Editing a minibinder against a DUF3088 domain-containing protein

The target was a DUF3088 domain-containing protein from Pseudomonadota.

Target sequence: MGKDVLFLLAPGFEDGPGTSWFCPYCIKVEGLLACFPAVAECVEVRRIGFAKPRRELVALLGEQAQACPVIVLADAHAAHPAARRSTATGRAYIADSDAILAYLAESCGTPRPHF

Starting binder: SRKLFRRLLKKTGSLSPLEQEIAKVLFRRYEKLGVFKPGMSLAERLATLDYIVKRAKQNAKEENPFNFN

This is the structural model for those sequences.
Amino acid sequence: MGKDVLFLLAPGFEDGPGTSWFCPYCIKVEGLLACFPAVAECVEVRRIGFAKPRRELVALLGEQAQACPVIVLADAHAAHPAARRSTATGRAYIADSDAILAYLAESCGTPRPHF
Amino acid sequence: SRKLFRRLLKKTGSLSPLEQEIAKVLFRRYEKLGVFKPGMSLAERLATLDYIVKRAKQNAKEENPFNFN
Repeated sequence: MGKDVLFLLAPGFEDGPGTSWFCPYCIKVEGLLACFPAVAECVEVRRIGFAKPRRELVALLGEQAQACPVIVLADAHAAHPAARRSTATGRAYIADSDAILAYLAESCGTPRPHF
Repeated sequence: SRKLFRRLLKKTGSLSPLEQEIAKVLFRRYEKLGVFKPGMSLAERLATLDYIVKRAKQNAKEENPFNFN
């Protein structure tokens, strides 16, 4: 895998009848992308549907790791200290929106999140 | 409502303890978020409970079963 792949839930999804939602953790990362568009050239951004199975994530991380936002790390970044390993596929990934913001600042050169 | 929560408990009685706990947490989350609107029919409320059960079963398989994103 040559680029990191950032998975975000496409806003306006259904979760139960009659209500349209967005994931506030994904929107936090979308805010970074909107303010610093060069991030979308640094990583591959994929916006996916809410409903499980989330087939692209299952293929990369297995059924046990489908939560979003998540960034699946390129081989060159697989040793990053924030990375977890999929028990199903062995692929490295970072879950948690704050950890993703910190990683993108480091990897793609945005300003740092002020936690 | 207490009546709707009791119906959820009946629907989940044969599920694993983890699935039951996920369903309870998701029900409370939906209450907080206003998913059970005052104008909803009984049929719509019960369909939402069936959906909660489906999600609980799916989430029970994940590494973080209480992450609803």

All structures and binding effects described here were computed with a model rather than measured.

The first round tried Y30V+N67P. The binder's Tyr30, in helix 2, lay against target Asp15 and hydrogen-bonded to it, while Asn67, in the C-terminal tail, only grazed target Ala67. Predicted binding was reduced, and the starting sequence remained the working design. The variant could not be placed on the target with confidence. Valine may have been too short to reach Asp15, or proline may have constrained the tail awkwardly.

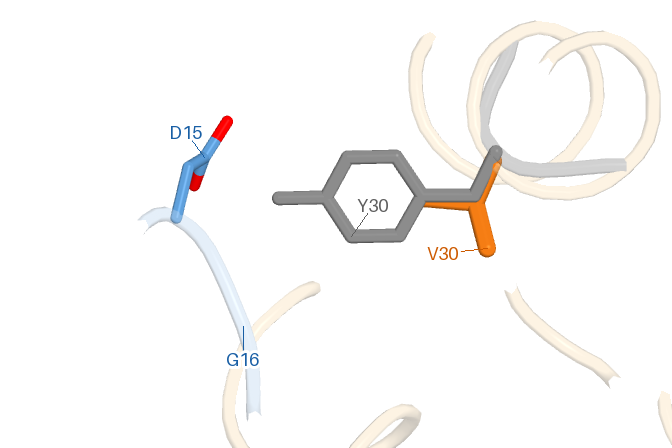
Y30V laid onto the earlier design's pose near target Asp15 and Gly16, with the old side chain gray, the new one orange and target residues blue. Each close-up shows one of several predicted models, with close polar atoms joined by dashes; some don't hold up in repeat predictions, and the text doesn't count them.

Round 2 made K61T+E62Q. Lys61, in helix 3, brushed target Gln64, and Glu62, just beyond the helix, rested on target Lys52 and Gln64 and formed a salt bridge with the lysine. The modelled interface improved, and both edits were carried forward. Thr61 stayed marginal, but Gln62 kept the packing and traded the salt bridge for hydrogen bonds to the backbone of target Glu63 and Gln66. An amide can donate hydrogen bonds where a carboxylate cannot, which may explain the gain, though the two edits were not separated. The binder's Asn69 also lost contact with target Tyr25.

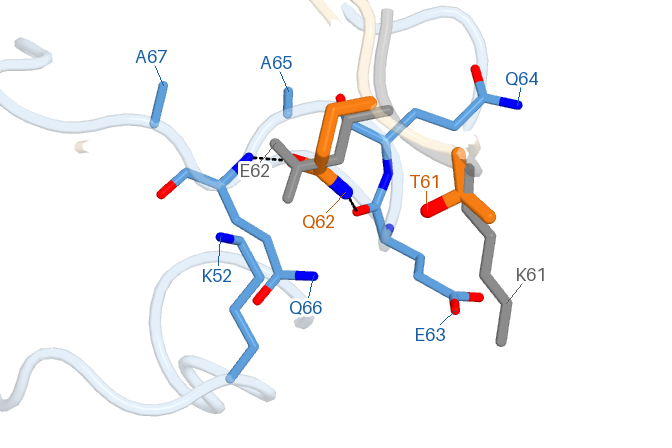
K61T+E62Q with target Lys52 and the stretch from Glu63 to Ala67.

Next came Q58E+N59F, at two helix 3 residues that each made only glancing contact with target Lys52. The pair was expected to hurt and was dropped. Glu58 found no lasting partner despite the nearby positive charge, Phe59 still only skimmed the lysine, and Asn69 regained target Tyr25. These contacts did not explain the loss.

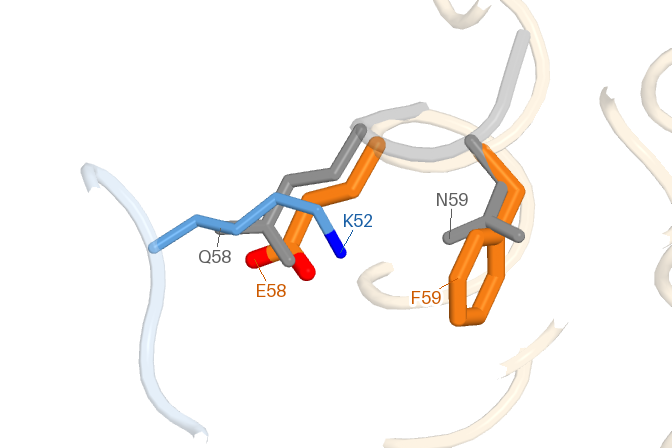
Q58E+N59F beside target Lys52.

Round 4 tested N69M alone. This last residue of the binder sat against target Cys23 and made a backbone hydrogen bond with target Arg54. Predicted affinity increased, and Met69 joined the working design. It kept both contacts and added target Leu9 and Tyr25, while the binder's Arg55 settled against target Asp15. A long, flexible, nonpolar side chain probably filled this hydrophobic patch better than a short amide.

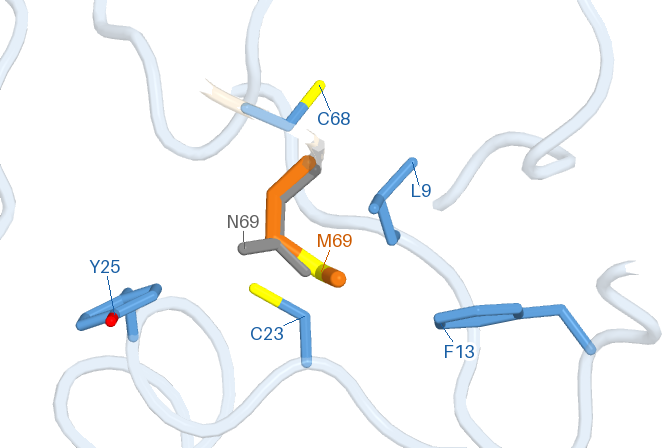
N69M among target Leu9, Phe13, Cys23, Tyr25 and Cys68.

In round 5 the edits were R55K+Q62E. Arg55, in helix 3, leaned on target Asp15 and Phe50 and formed a salt bridge with the aspartate, though it also lay near the like charge of target Lys52. Gln62 touched target Lys52 and Gln64 and bonded to the target backbone. The variant was expected to be a weaker binder. Lys55 and Glu62 made salt bridges, to Asp15 and Lys52 respectively, but the packing and backbone bonds were gone. Charge pairing alone apparently could not replace the close fit of a flat guanidinium group and an amide.

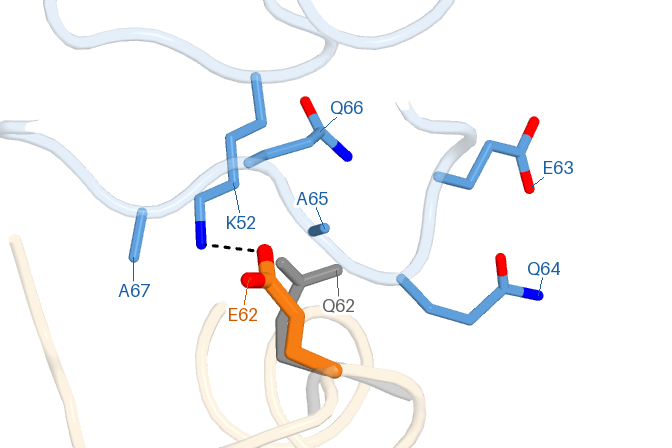
Q62E with target Lys52 and residues Glu63 to Ala67.

Round 6 introduced A47E at a helix 3 position with no regular target contact. Predicted binding was essentially unchanged, and the edit was not kept. The glutamate found no partner either, so its charge presumably met only solvent.

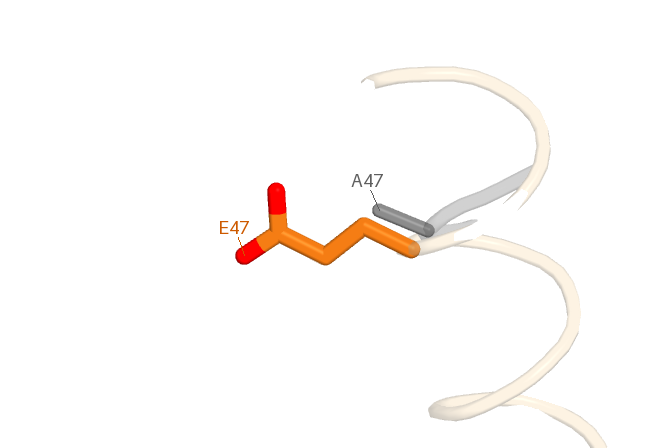
A47E, with no target residue close enough to be drawn.

Y30F+M69N followed in round 7, removing the hydroxyl that Tyr30 offered to target Asp15 and the methionine that lay on target Leu9, Cys23 and Tyr25. The modelled interface deteriorated. Phe30 touched target Asp15 and Gly16 without a hydrogen bond. Asn69 kept Cys23 and the bond to target Arg54 and added a backbone bond with target Cys68, but lost Leu9 and Tyr25. Given round 4, giving up that nonpolar contact was a likely cost, although the phenylalanine could have contributed.

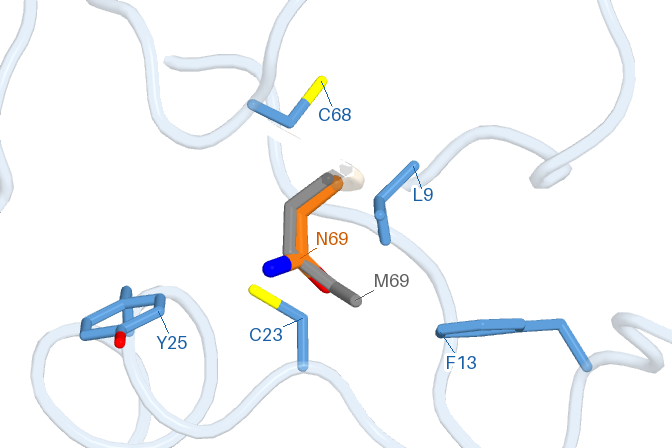
M69N with target Leu9, Phe13, Cys23, Tyr25 and Cys68.

Round 8 made G13A in helix 1, where the glycine had no consistent contact with the target. The edit was expected neither to help nor to hurt appreciably, and Gly13 stayed. Alanine generally favors a helix more than glycine does, but it added nothing at the interface.

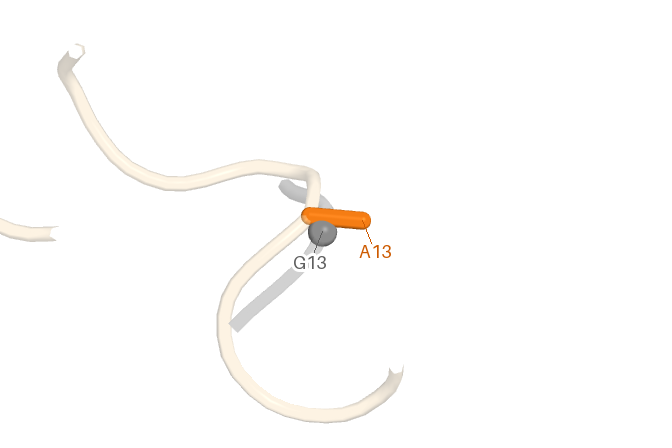
G13A, with no target residue within drawing range.

Round 9 took Y30F by itself, again at the tyrosine hydrogen-bonded to target Asp15. Predicted affinity stayed about level, and the tyrosine was retained. Phe30 still lay against Asp15. The binder's Thr48 gained contact with target Pro17, while Tyr51 lost its bond to the backbone of target Gly16 and Arg55 its packing against Asp15. The hydroxyl therefore seemed dispensable when the ring remained, which pointed to M69N as the main cost in round 7.

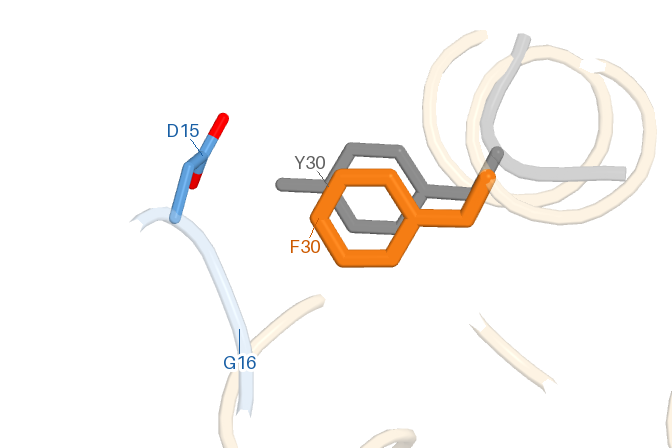
Y30F next to target Asp15 and Gly16.

The tenth round combined T48I+M69N. Thr48, in helix 3, just reached target Pro17, and Met69 covered target Leu9, Cys23 and Tyr25. A weaker binder was predicted. Ile48 made fuller contact with the proline, but Asn69 again let go of Leu9 and Tyr25 while bonding to the backbone of target Cys68. Whatever the isoleucine offered, it seemingly did not make up for the methionine.

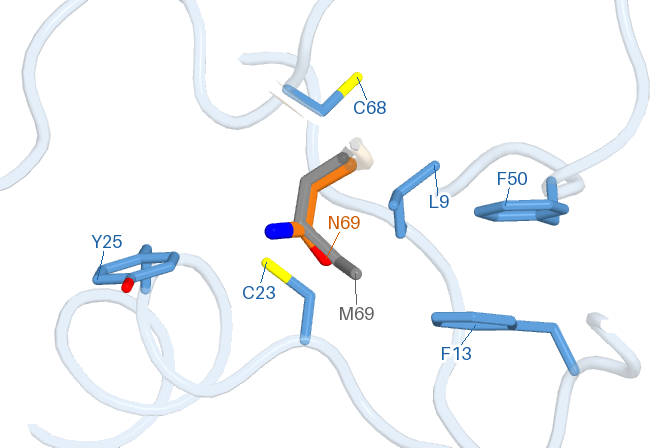
M69N near target Leu9, Phe13, Cys23, Tyr25, Phe50 and Cys68.

Round 11 paired A47E+M69N, changing an alanine that stood clear of the target and the methionine on the hydrophobic patch. Predicted binding fell. Glu47 again touched nothing steadily, and Asn69 reached target Cys23, Tyr25 and the Cys68 backbone but not Leu9. Since A47E alone had been neutral, the loss most likely came from position 69, and touching Tyr25 was apparently not enough.

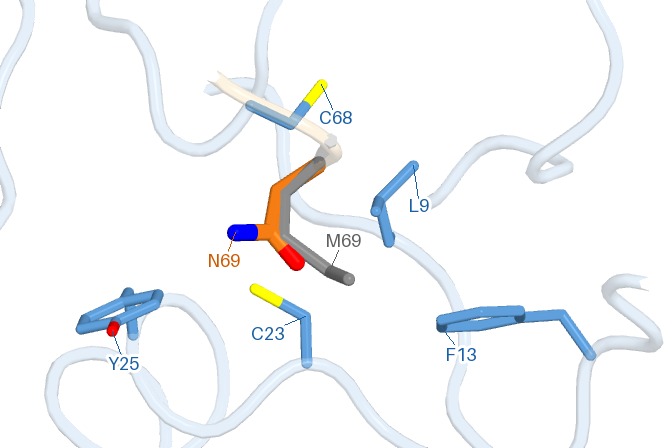
M69N surrounded by target Leu9, Phe13, Cys23, Tyr25 and Cys68.

In round 12, T48V+M69G replaced the threonine at the edge of target Pro17 and removed the side chain lying on target Leu9, Cys23 and Tyr25. The modelled interface deteriorated sharply. Val48 sat against the proline, but Gly69 held only the backbone bond with target Arg54, and the binder's Arg55 lost its packing on target Asp15. Emptying the patch altogether was the probable reason for so large a drop, though the valine was never tested alone.

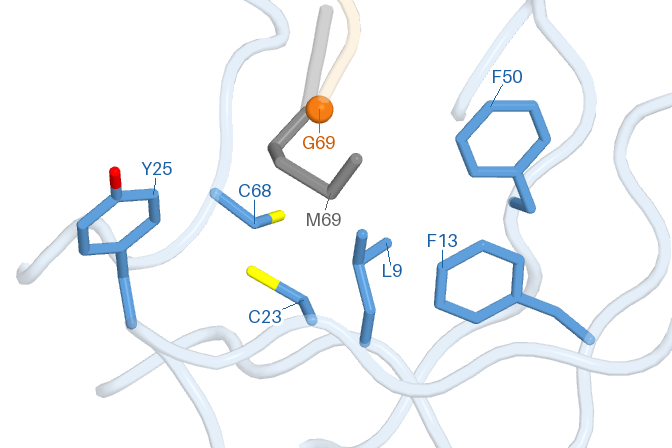
M69G with target Leu9, Phe13, Cys23, Tyr25, Phe50 and Cys68.

Round 13 tried K10R, at a helix 1 lysine that did not engage the target. There was no real change in predicted binding, and the working design kept its lysine. Arginine preserved the charge and likewise made no steady contact.

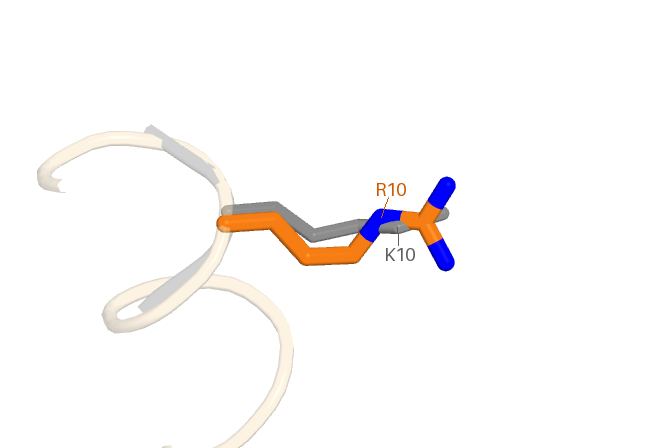
K10R, with no target residue near enough to show.

Round 14 brought together Y30F+Q62L. Tyr30 was bonded to target Asp15, and Gln62 to the backbone of target Glu63 and Gln66. This combination was expected to hurt. Phe30 and its surroundings behaved as in round 9. Leu62 still rested on target Lys52 and Gln64 but could not make the side-chain hydrogen bonds, and the binder's own Glu63 lost its packing against target Gln64. With Y30F about neutral alone, the missing amide was the likelier cause.

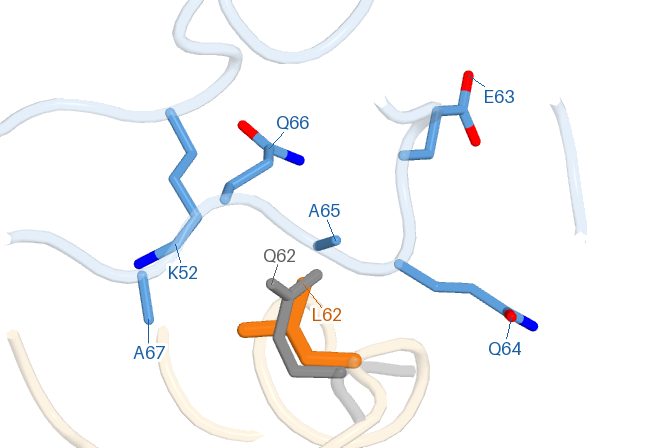
Q62L beside target Lys52 and the Glu63 to Ala67 segment.

The edits in round 15 were V35F+N59S. Val35, in the loop after helix 2, lay on target Trp21, and Asn59 lightly touched target Lys52. Predicted affinity decreased. Phe35 kept Trp21 and spread onto target Asp15 and Gly16, but the binder's Lys37 lost its hydrogen bond to target Thr19, and Tyr51 lost both its packing and its bond with Gly16. The larger ring may have crowded out its neighbors. Ser59 also fell out of contact, so the loss could not be assigned to one edit.

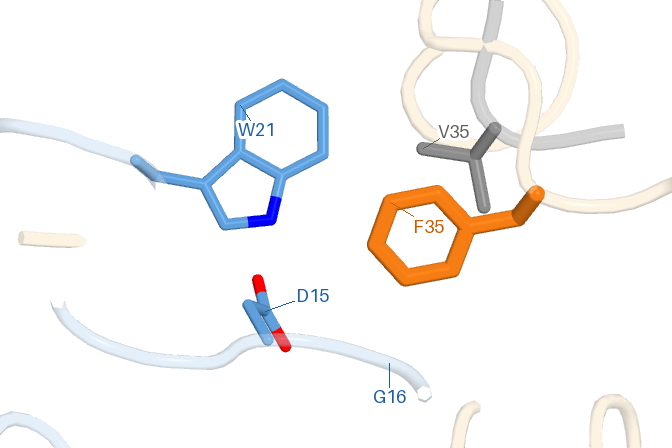
V35F with target Asp15, Gly16 and Trp21.

Round 16 made Q62E+M69Q, altering both the amide that bonded to the target backbone and the methionine on target Leu9, Cys23 and Tyr25. The variant was expected to be a much weaker binder. Glu62 formed the salt bridge with target Lys52 and touched target Gln64, but lacked the backbone bonds. Gln69 kept Cys23, Tyr25 and the bond with target Arg54, yet missed Leu9. Glutamine is close to methionine in length, which suggested that nonpolar character mattered as well as reach, though the two edits probably shared the cost.

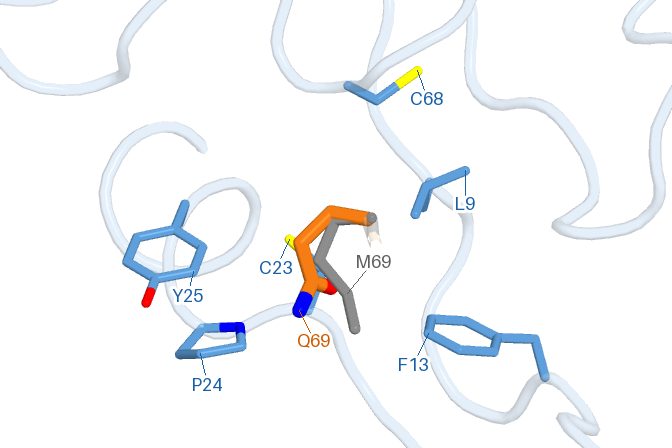
M69Q among target Leu9, Phe13, Cys23, Pro24, Tyr25 and Cys68.

Round 17 tested N59F alone, at the asparagine that skirted target Lys52. Predicted binding was greatly reduced. Phe59 made no more contact than the asparagine had, while the binder's Tyr51 lost its bond to target Gly16 and Arg55 its packing against target Asp15. Those same losses had been tolerated in round 9, so the contacts did not account for the drop. The result did suggest that N59F had contributed to the loss in round 3.

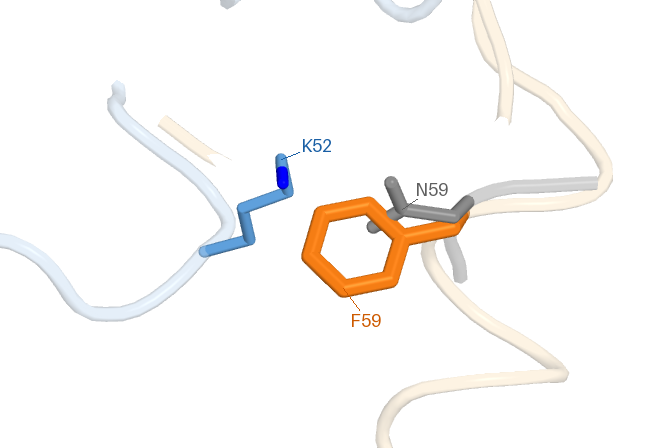
N59F beside target Lys52.

The best design overall was the one reached in round 4, carrying K61T+E62Q+N69M. Its interface was modelled with confidence, and it was expected to be a much stronger binder than the start.

Final binder: SRKLFRRLLKKTGSLSPLEQEIAKVLFRRYEKLGVFKPGMSLAERLATLDYIVKRAKQNATQENPFNFM

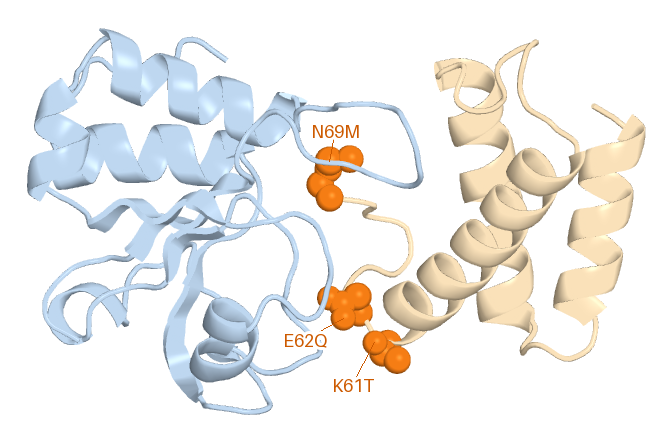
The final complex, with the target pale blue, the binder pale orange and the side chains that differ from the start as orange spheres.

For this target, the predictions favored a long nonpolar side chain at binder position 69, where methionine covered target Leu9, Cys23 and Tyr25 while the backbone bonded with target Arg54. At position 62 they favored glutamine, able to bond to the backbone of target Glu63 and Gln66, although it was never changed in isolation. Around target Asp15, the preferred arrangement had an aromatic ring at 30, with or without its hydroxyl, and arginine at 55, which also reached target Phe50.

Other binder contacts were never edited, so their support was structural only. Tyr51 bonded to target Asp15 and Gly16, Leu33 lay with Val35 on target Trp21, and Lys37 bonded to target Thr19. The binder's Glu63 paired backbones with target Gln64, formed a salt bridge with target Arg84 and hydrogen-bonded to target Tyr93.

The predictions argued most clearly against phenylalanine at 59 and a polar or absent side chain at 69. On the evidence of paired edits, they also disfavored glutamate or leucine at 62, lysine at 55, a bulky ring at 35, and valine at 30 together with proline at 67. The edits tried at 10, 13 and 47, away from the target, made little predicted difference.